The starting design was a 123-residue nanobody (VHH) with no settled position on its target, an HMA domain-containing protein. Every structure and outcome described here was computed, and none was measured in an experiment.

Target sequence: MKTILVFKTSVWGESQVRQLRPLLNQLVNKDGCWNFDLEDCDNILRVETQAVQAPSIASLLHSNGFHCEELH

Starting nanobody: EVQLLESGGGEVQPGGSLRLSCAASGFTSSILAMSWYRQAPGKQREWVSTILNDGTTNYAESVKGRFTISRDNAKNTLYLQMSSLRAEDTAVYYCATLLIYESDELIDLAFYWGQGTLVTVKP

Residues are numbered sequentially along each chain, not by an antibody scheme. All mutations were in the binder, whose three variable loops are CDR1, CDR2 and CDR3. Each variant was made from the best design so far, called the current lead, and compared with it.

## Variant 1: two valines in CDR3

I107V + D108V lowered predicted affinity. The pair shortened a hydrophobic side chain and removed a neighbouring negative charge. Neither design could be placed reliably on the target, so no contact explained the decline.

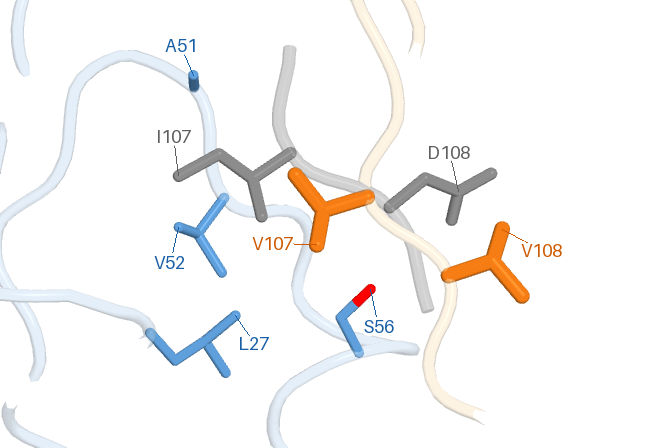
I107V + D108V near target L27, A51, V52 and S56, with old side chains in gray, new ones in orange and target residues in blue. Here and below, any dashes link polar atoms that lie close in one sampled model; the text goes by what most predictions agree on, which may be fewer bonds.

## Variant 2: tryptophan at 109

I107V + L109W was also less likely to bind, by the model. Tryptophan added considerable bulk to CDR3, and the binding position stayed uncertain. Its effect could not be separated from that of I107V.

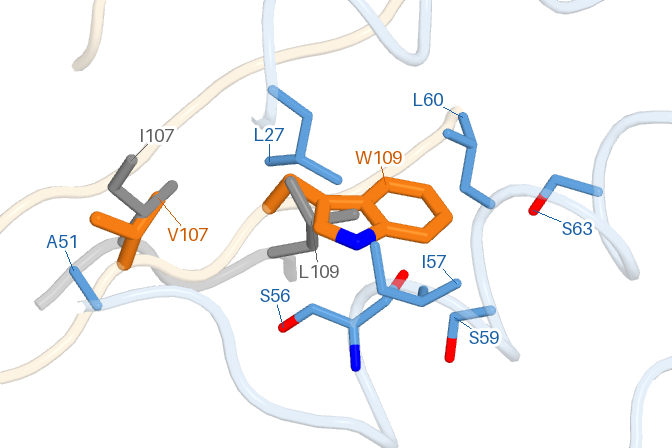
I107V + L109W with target residues including L27, A51, S56 and L60.

## Variant 3: changes in two loops

T50Y + N58T + I100W + D108L left predicted affinity about the same. CDR2 and CDR3 each gained an aromatic ring and CDR3 lost a charge, but the added hydrophobic surface produced no defined interface. The starting design remained the current lead.

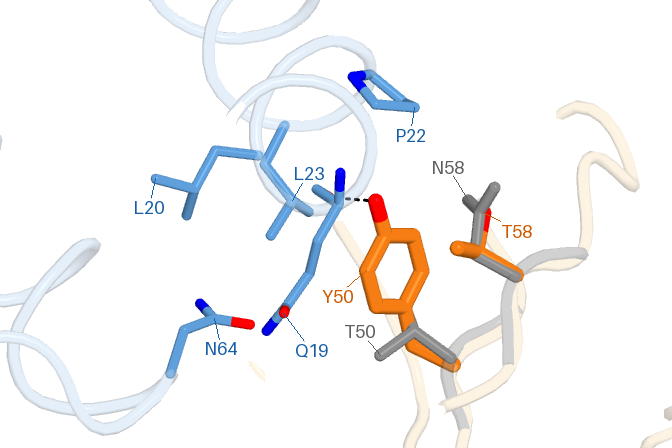
T50Y + N58T near target Q19, P22, L23 and N64, with the old binder laid onto the new pose.

## Variant 4: arginine at 52

L52R was inferior by the score. A long, positively charged side chain replaced a hydrophobic one in CDR2, and with no dependable placement its partners were unknown.

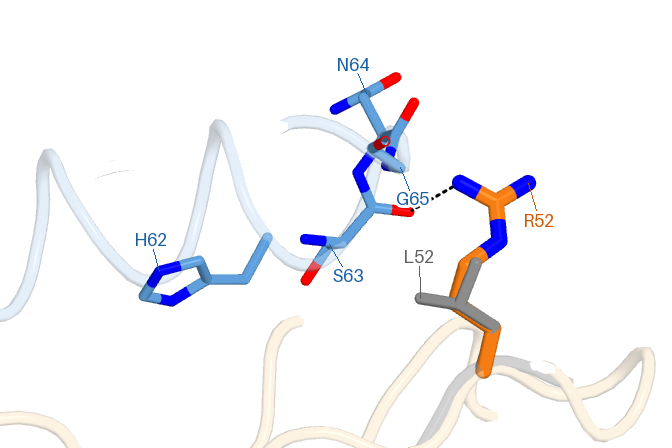
L52R near target H62, S63, N64 and G65, with the old binder superimposed on the new pose.

## Variant 5: a charge and a ring

With N58R + L109Y, predicted affinity fell, and the binder's orientation remained unresolved. Both variants with an aromatic residue at 109 had now lost ground. This suggested that bulk was unwelcome there, although each carried a second mutation.

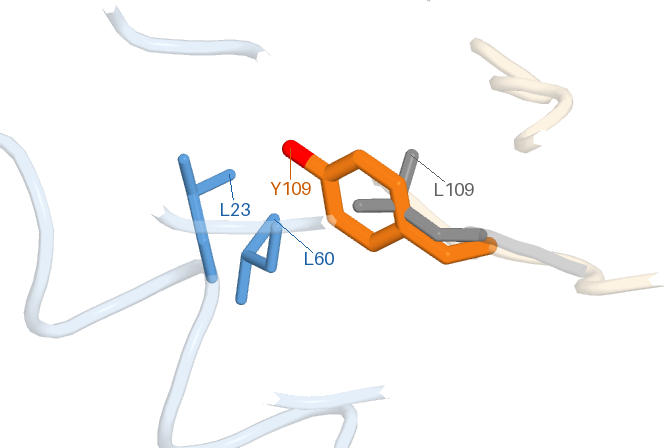
L109Y near target L23 and L60, with the old binder laid onto the new pose.

## Variant 6: positions 52 and 100

L52W + I100D made binding less likely, by the model. It enlarged a CDR2 side chain and put an acid at a hydrophobic CDR3 position. Burying an unpaired charge is generally costly, but the complex was too uncertain to show whether that happened.

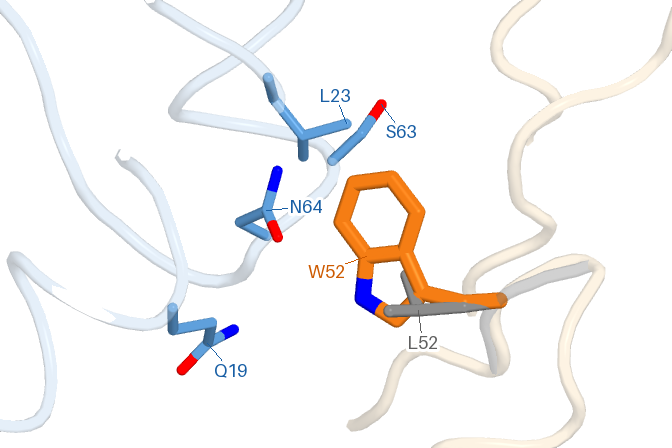
L52W near target Q19, L23, S63 and N64, with the old binder overlaid on the new pose.

## Variant 7: two rings, an acid and a glycine

N53Y + N58D + L106F + D108G was inferior by the score. Aromatic residues entered both CDR2 and CDR3, and glycine allowed more backbone freedom, yet no clear binding mode emerged. None of the mutations so far was carried forward.

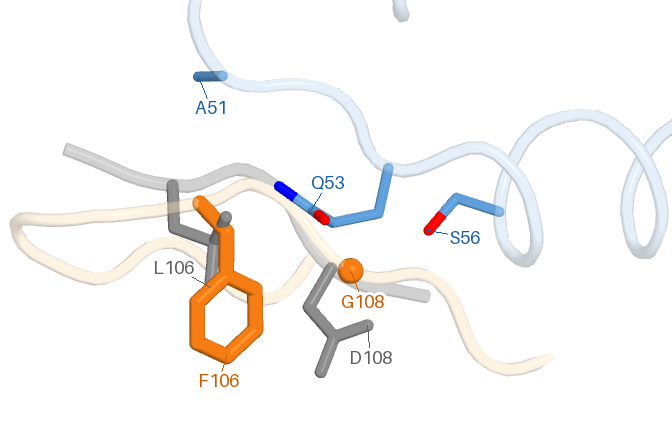
L106F + D108G beside target A51, Q53 and S56.

## Variant 8: replacing two leucines

L32N + L106S raised predicted affinity greatly and became the current lead. The nanobody now took up a defined position. N32 in CDR1 only grazed target Q26, while S106 in CDR3 lay at the edge of target A51 and Q53.

Such light contacts did not explain so large a gain. One possibility was that a leucine had obstructed this arrangement and a smaller, polar residue permitted it, but neither mutation was tested alone.

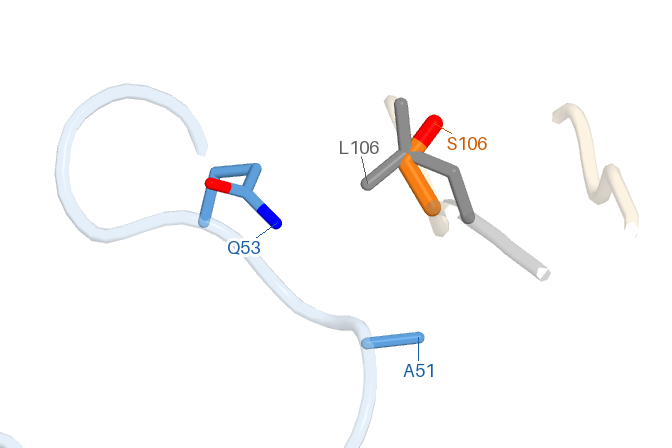
L106S beside target A51 and Q53.

## Variant 9: alanine at 109

L109A was superior by the score and was kept. The leucine had rested against target L27, S56 and L60. Alanine retained the L27 contact, and its backbone formed a hydrogen bond to target S56. Nearby, binder S106 settled against target Q53, and binder I107 gained a backbone-to-backbone hydrogen bond with that same residue.

The smaller side chain probably let CDR3 lie closer to the target, trading some hydrophobic contact for main-chain hydrogen bonds.

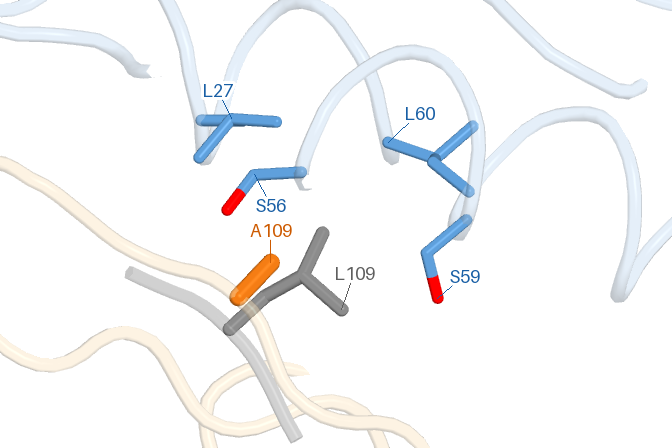
L109A among target L27, S56, S59 and L60.

## Variant 10: position 58 and CDR3

N58Y + S103D + A110K + F111M was more likely to bind, by the model, and became the current lead. Y58 kept the contact with target P22 but gave up the asparagine's hydrogen bond to the backbone of target R18. M111 lay against target L60 and S63, as phenylalanine had, and also reached L23, perhaps because its flexible chain fitted between the leucines.

Positions 103 and 110 had no persistent partners before or after. Elsewhere, binder T50 took over from L52 against target P22, and binder D108 gained a hydrogen bond to target S56. This comparison alone could not apportion the credit.

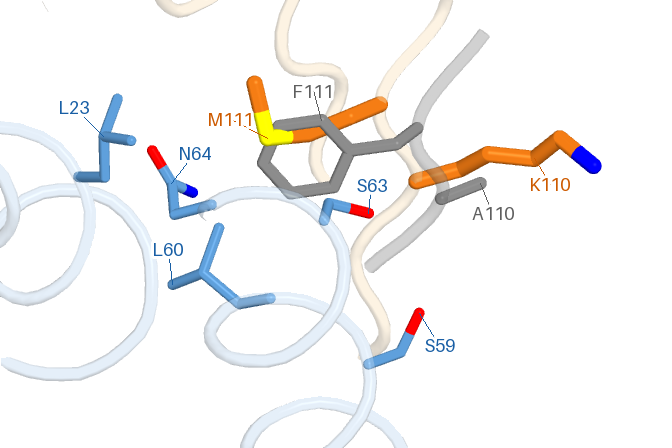
A110K + F111M with target L23, S59, L60, S63 and N64.

## Variant 11: tyrosine at 32

Predicted affinity fell with N32Y. Asparagine had only brushed target Q26, whereas the tyrosine's backbone formed a hydrogen bond to it. The contacts did not explain the loss, and they showed that an added hydrogen bond need not improve a design.

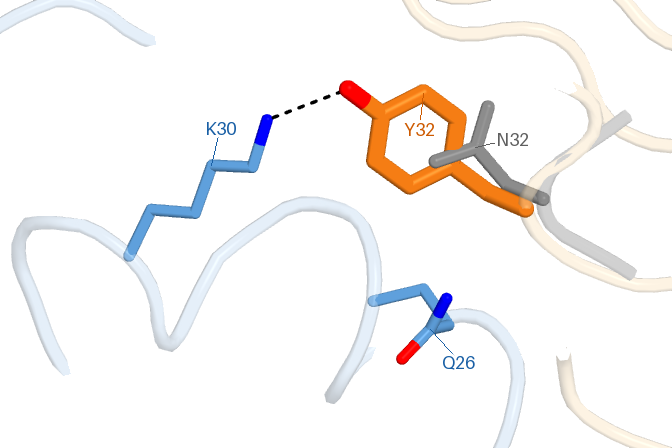
N32Y beside target Q26 and K30.

## Variant 12: positions 106 and 107

S106G + I107F was far inferior by the score. Glycine lost the serine's packing against target Q53. I107 had paired its backbone with target A51 and Q53 while packing against A51 and V52. F107 kept the A51 interactions and added a backbone hydrogen bond to target S56, but lost V52 and Q53.

The salt bridge from binder E102 to target K30 also disappeared, as did the hydrogen bond from binder A109 to target S56. A looser backbone, a bulkier side chain or both had apparently disturbed the fit of the loop.

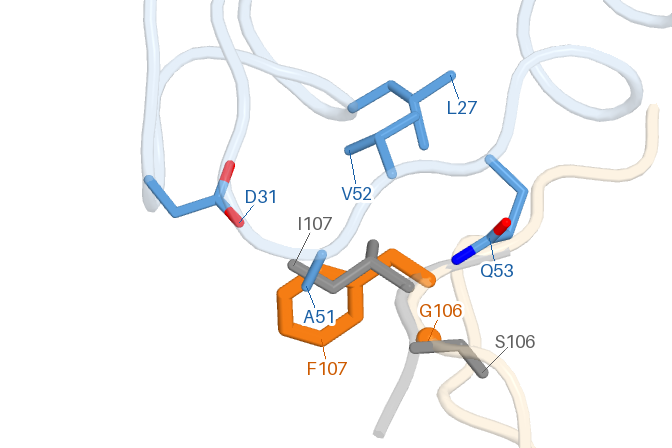
S106G + I107F with target L27, D31, A51, V52 and Q53.

## Variant 13: two acids and two close analogues

Y58F + E102S + I107L + D108N lowered predicted affinity, and the binder shifted on the target. F58 met target Q19 instead of P22, and S102 lost the salt bridge to target K30. L107 reached target D31 but no longer paired with the Q53 backbone, while N108 lost the hydrogen bond to target S56.

New hydrogen bonds from binder N32, S35 and Y37 came alongside the loss of earlier contacts made by Y37, T50 and L52. With so much rearranged, no single mutation could be blamed.

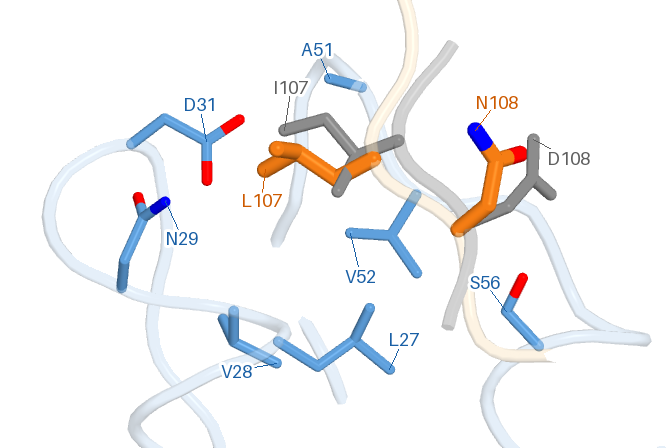
I107L + D108N with target residues including L27, D31, A51, V52 and S56.

## Variant 14: valine at 109

A109V made the design far less likely to bind, by the model. Valine scarcely reached target L27, the backbone hydrogen bond to target S56 was gone, and the binder sat differently. Valine branches right beside the backbone and probably could not fit where alanine had. Alanine had now outperformed both leucine and valine in direct comparisons.

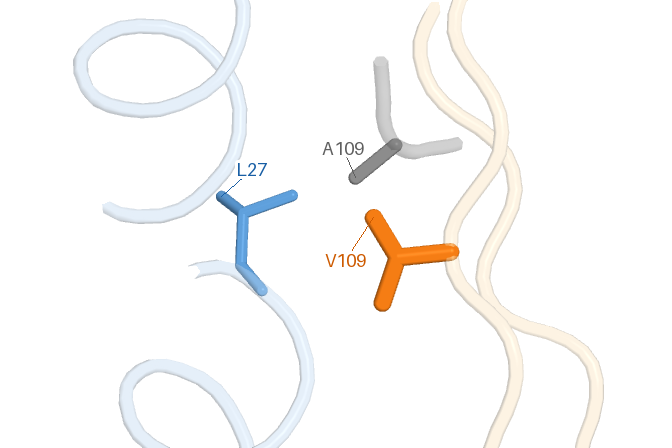
A109V beside target L27.

## Variant 15: a reversion at 58

Y58N was inferior by the score. Tyrosine had lain against target P22, while the restored asparagine found no lasting partner. Aromatic rings often pack well on proline, and this isolated change suggested that N58Y had contributed to the gain in variant 10.

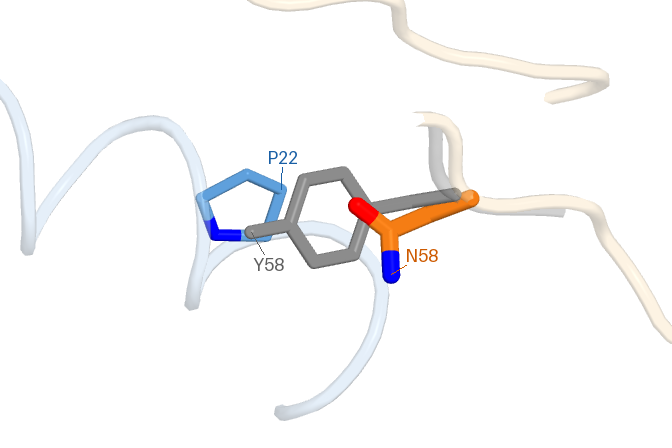
Y58N beside target P22.

## Variant 16: methionine at 102

With E102M, predicted affinity fell steeply. Methionine still lay against target K30 but could not form the glutamate's salt bridge. Because the two side chains are similar in length and the packing survived, the negative charge was the likely source of the difference.

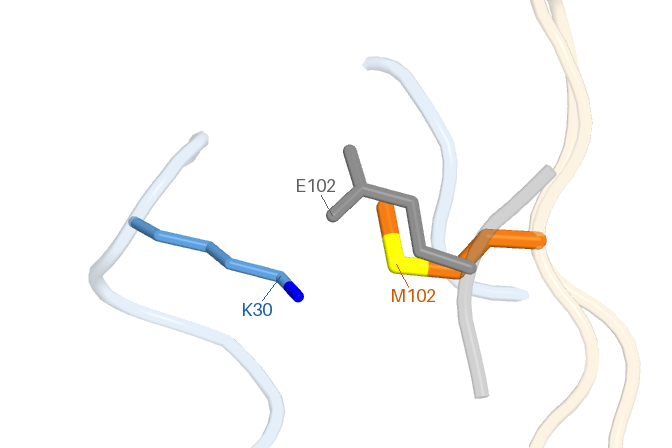
E102M beside target K30.

## Variant 17: positions 52 and 104

L52T + D104G raised predicted affinity and became the current lead. L52 had pressed against target Q26, whereas T52 only skimmed target P22. Position 104 made no sustained contact in either form.

The new interactions lay elsewhere. Binder N32 now packed against target Q26, the backbone of binder A33 hydrogen-bonded to it, and framework E61 formed a salt bridge with target R18. Shrinking residue 52 may have opened Q26 to CDR1, although the glycine could also have helped by relaxing CDR3.

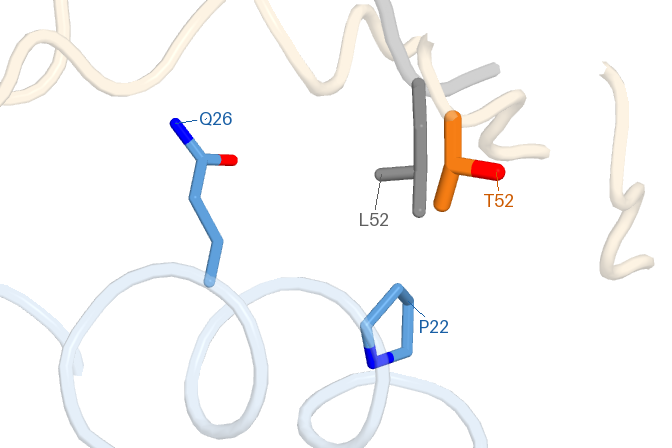
L52T beside target P22 and Q26.

## Variant 18: leucine at 59

Y59L was about level by the score and was not adopted. Both side chains made only glancing contact with target R18, consistent with a peripheral position where the ring mattered little.

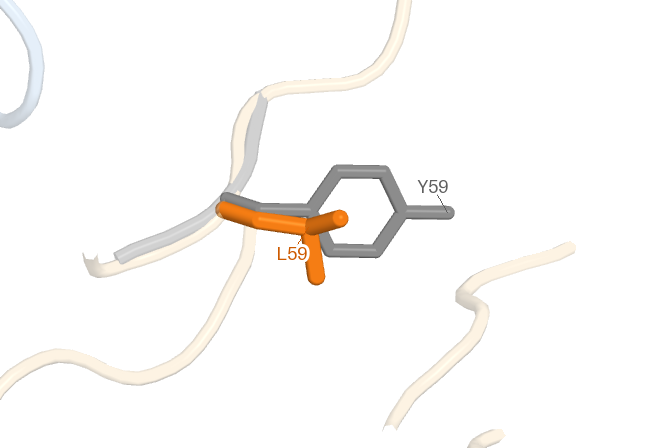
Y59L, with no target residue close enough to be drawn.

## Variant 19: changes in CDR1 and CDR3

N32S + L98F + S106Y + A109V was less likely to bind, by the model. Much of the hold on target Q26 went: S32 hardly reached it, F98 kept target L23 and L60 but lost both packing and a backbone hydrogen bond to Q26, and binder A33 lost its bond too. Binder T52 did gain contact with Q26.

Y106 still lay against target Q53, but binder I107 lost its backbone pairing there. V109 touched target L27 and S59 without the hydrogen bond to S56. That loss echoed variant 14, though the decline was smaller here and could not be assigned to one mutation.

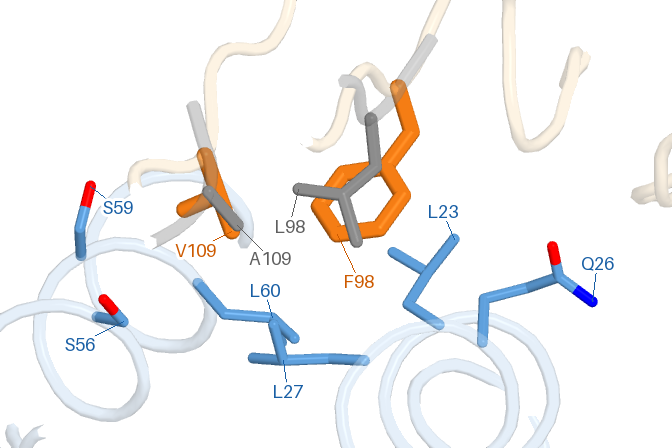
L98F + A109V with target L23, Q26, L27, S56, S59 and L60.

## The final design and its interface

The best design was variant 17, which carried L32N + L52T + N58Y + S103D + D104G + L106S + L109A + A110K + F111M. It was far superior to the start by the score, and its interface was predicted with confidence.

Final sequence: EVQLLESGGGEVQPGGSLRLSCAASGFTSSINAMSWYRQAPGKQREWVSTITNDGTTYYAESVKGRFTISRDNAKNTLYLQMSSLRAEDTAVYYCATLLIYEDGESIDAKMYWGQGTLVTVKP

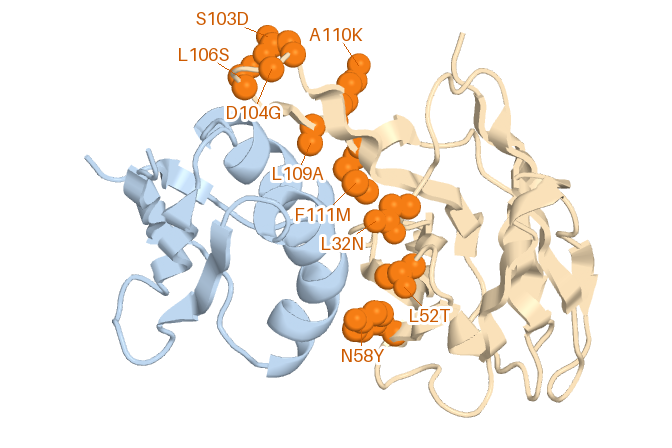
The whole final complex, with the target in pale blue, the binder in pale orange and side chains that differ from the start as orange spheres.

The predictions favored a binder that covered the target's helical surface with aliphatic side chains. Binder L98, I100, A109 and M111 together met target L23, L27 and L60, while T50 and the ring of Y58 rested on target P22. Target Q26 was held by packing from binder N32, L98 and I100 and by backbone hydrogen bonds from A33 and L98. The nanobody framework also took part: Y37, R45 and W113 engaged target S63 or N64, W47 lay against target R18 and Q19, and E61 paired with target R18.

In CDR3, the predictions favored residues that let the backbone bond to the target: serine at 106 with isoleucine at 107 along the target's A51 to Q53 loop, and alanine at 109 beside target S56. They also favored glutamate at 102 opposite target K30, although that salt bridge was not among the main contacts of the final model. The changes to avoid, by the model, were a residue larger than alanine at 109, loss of the charge at 102 or the ring at 58, tyrosine at 32, and glycine at 106 combined with phenylalanine at 107.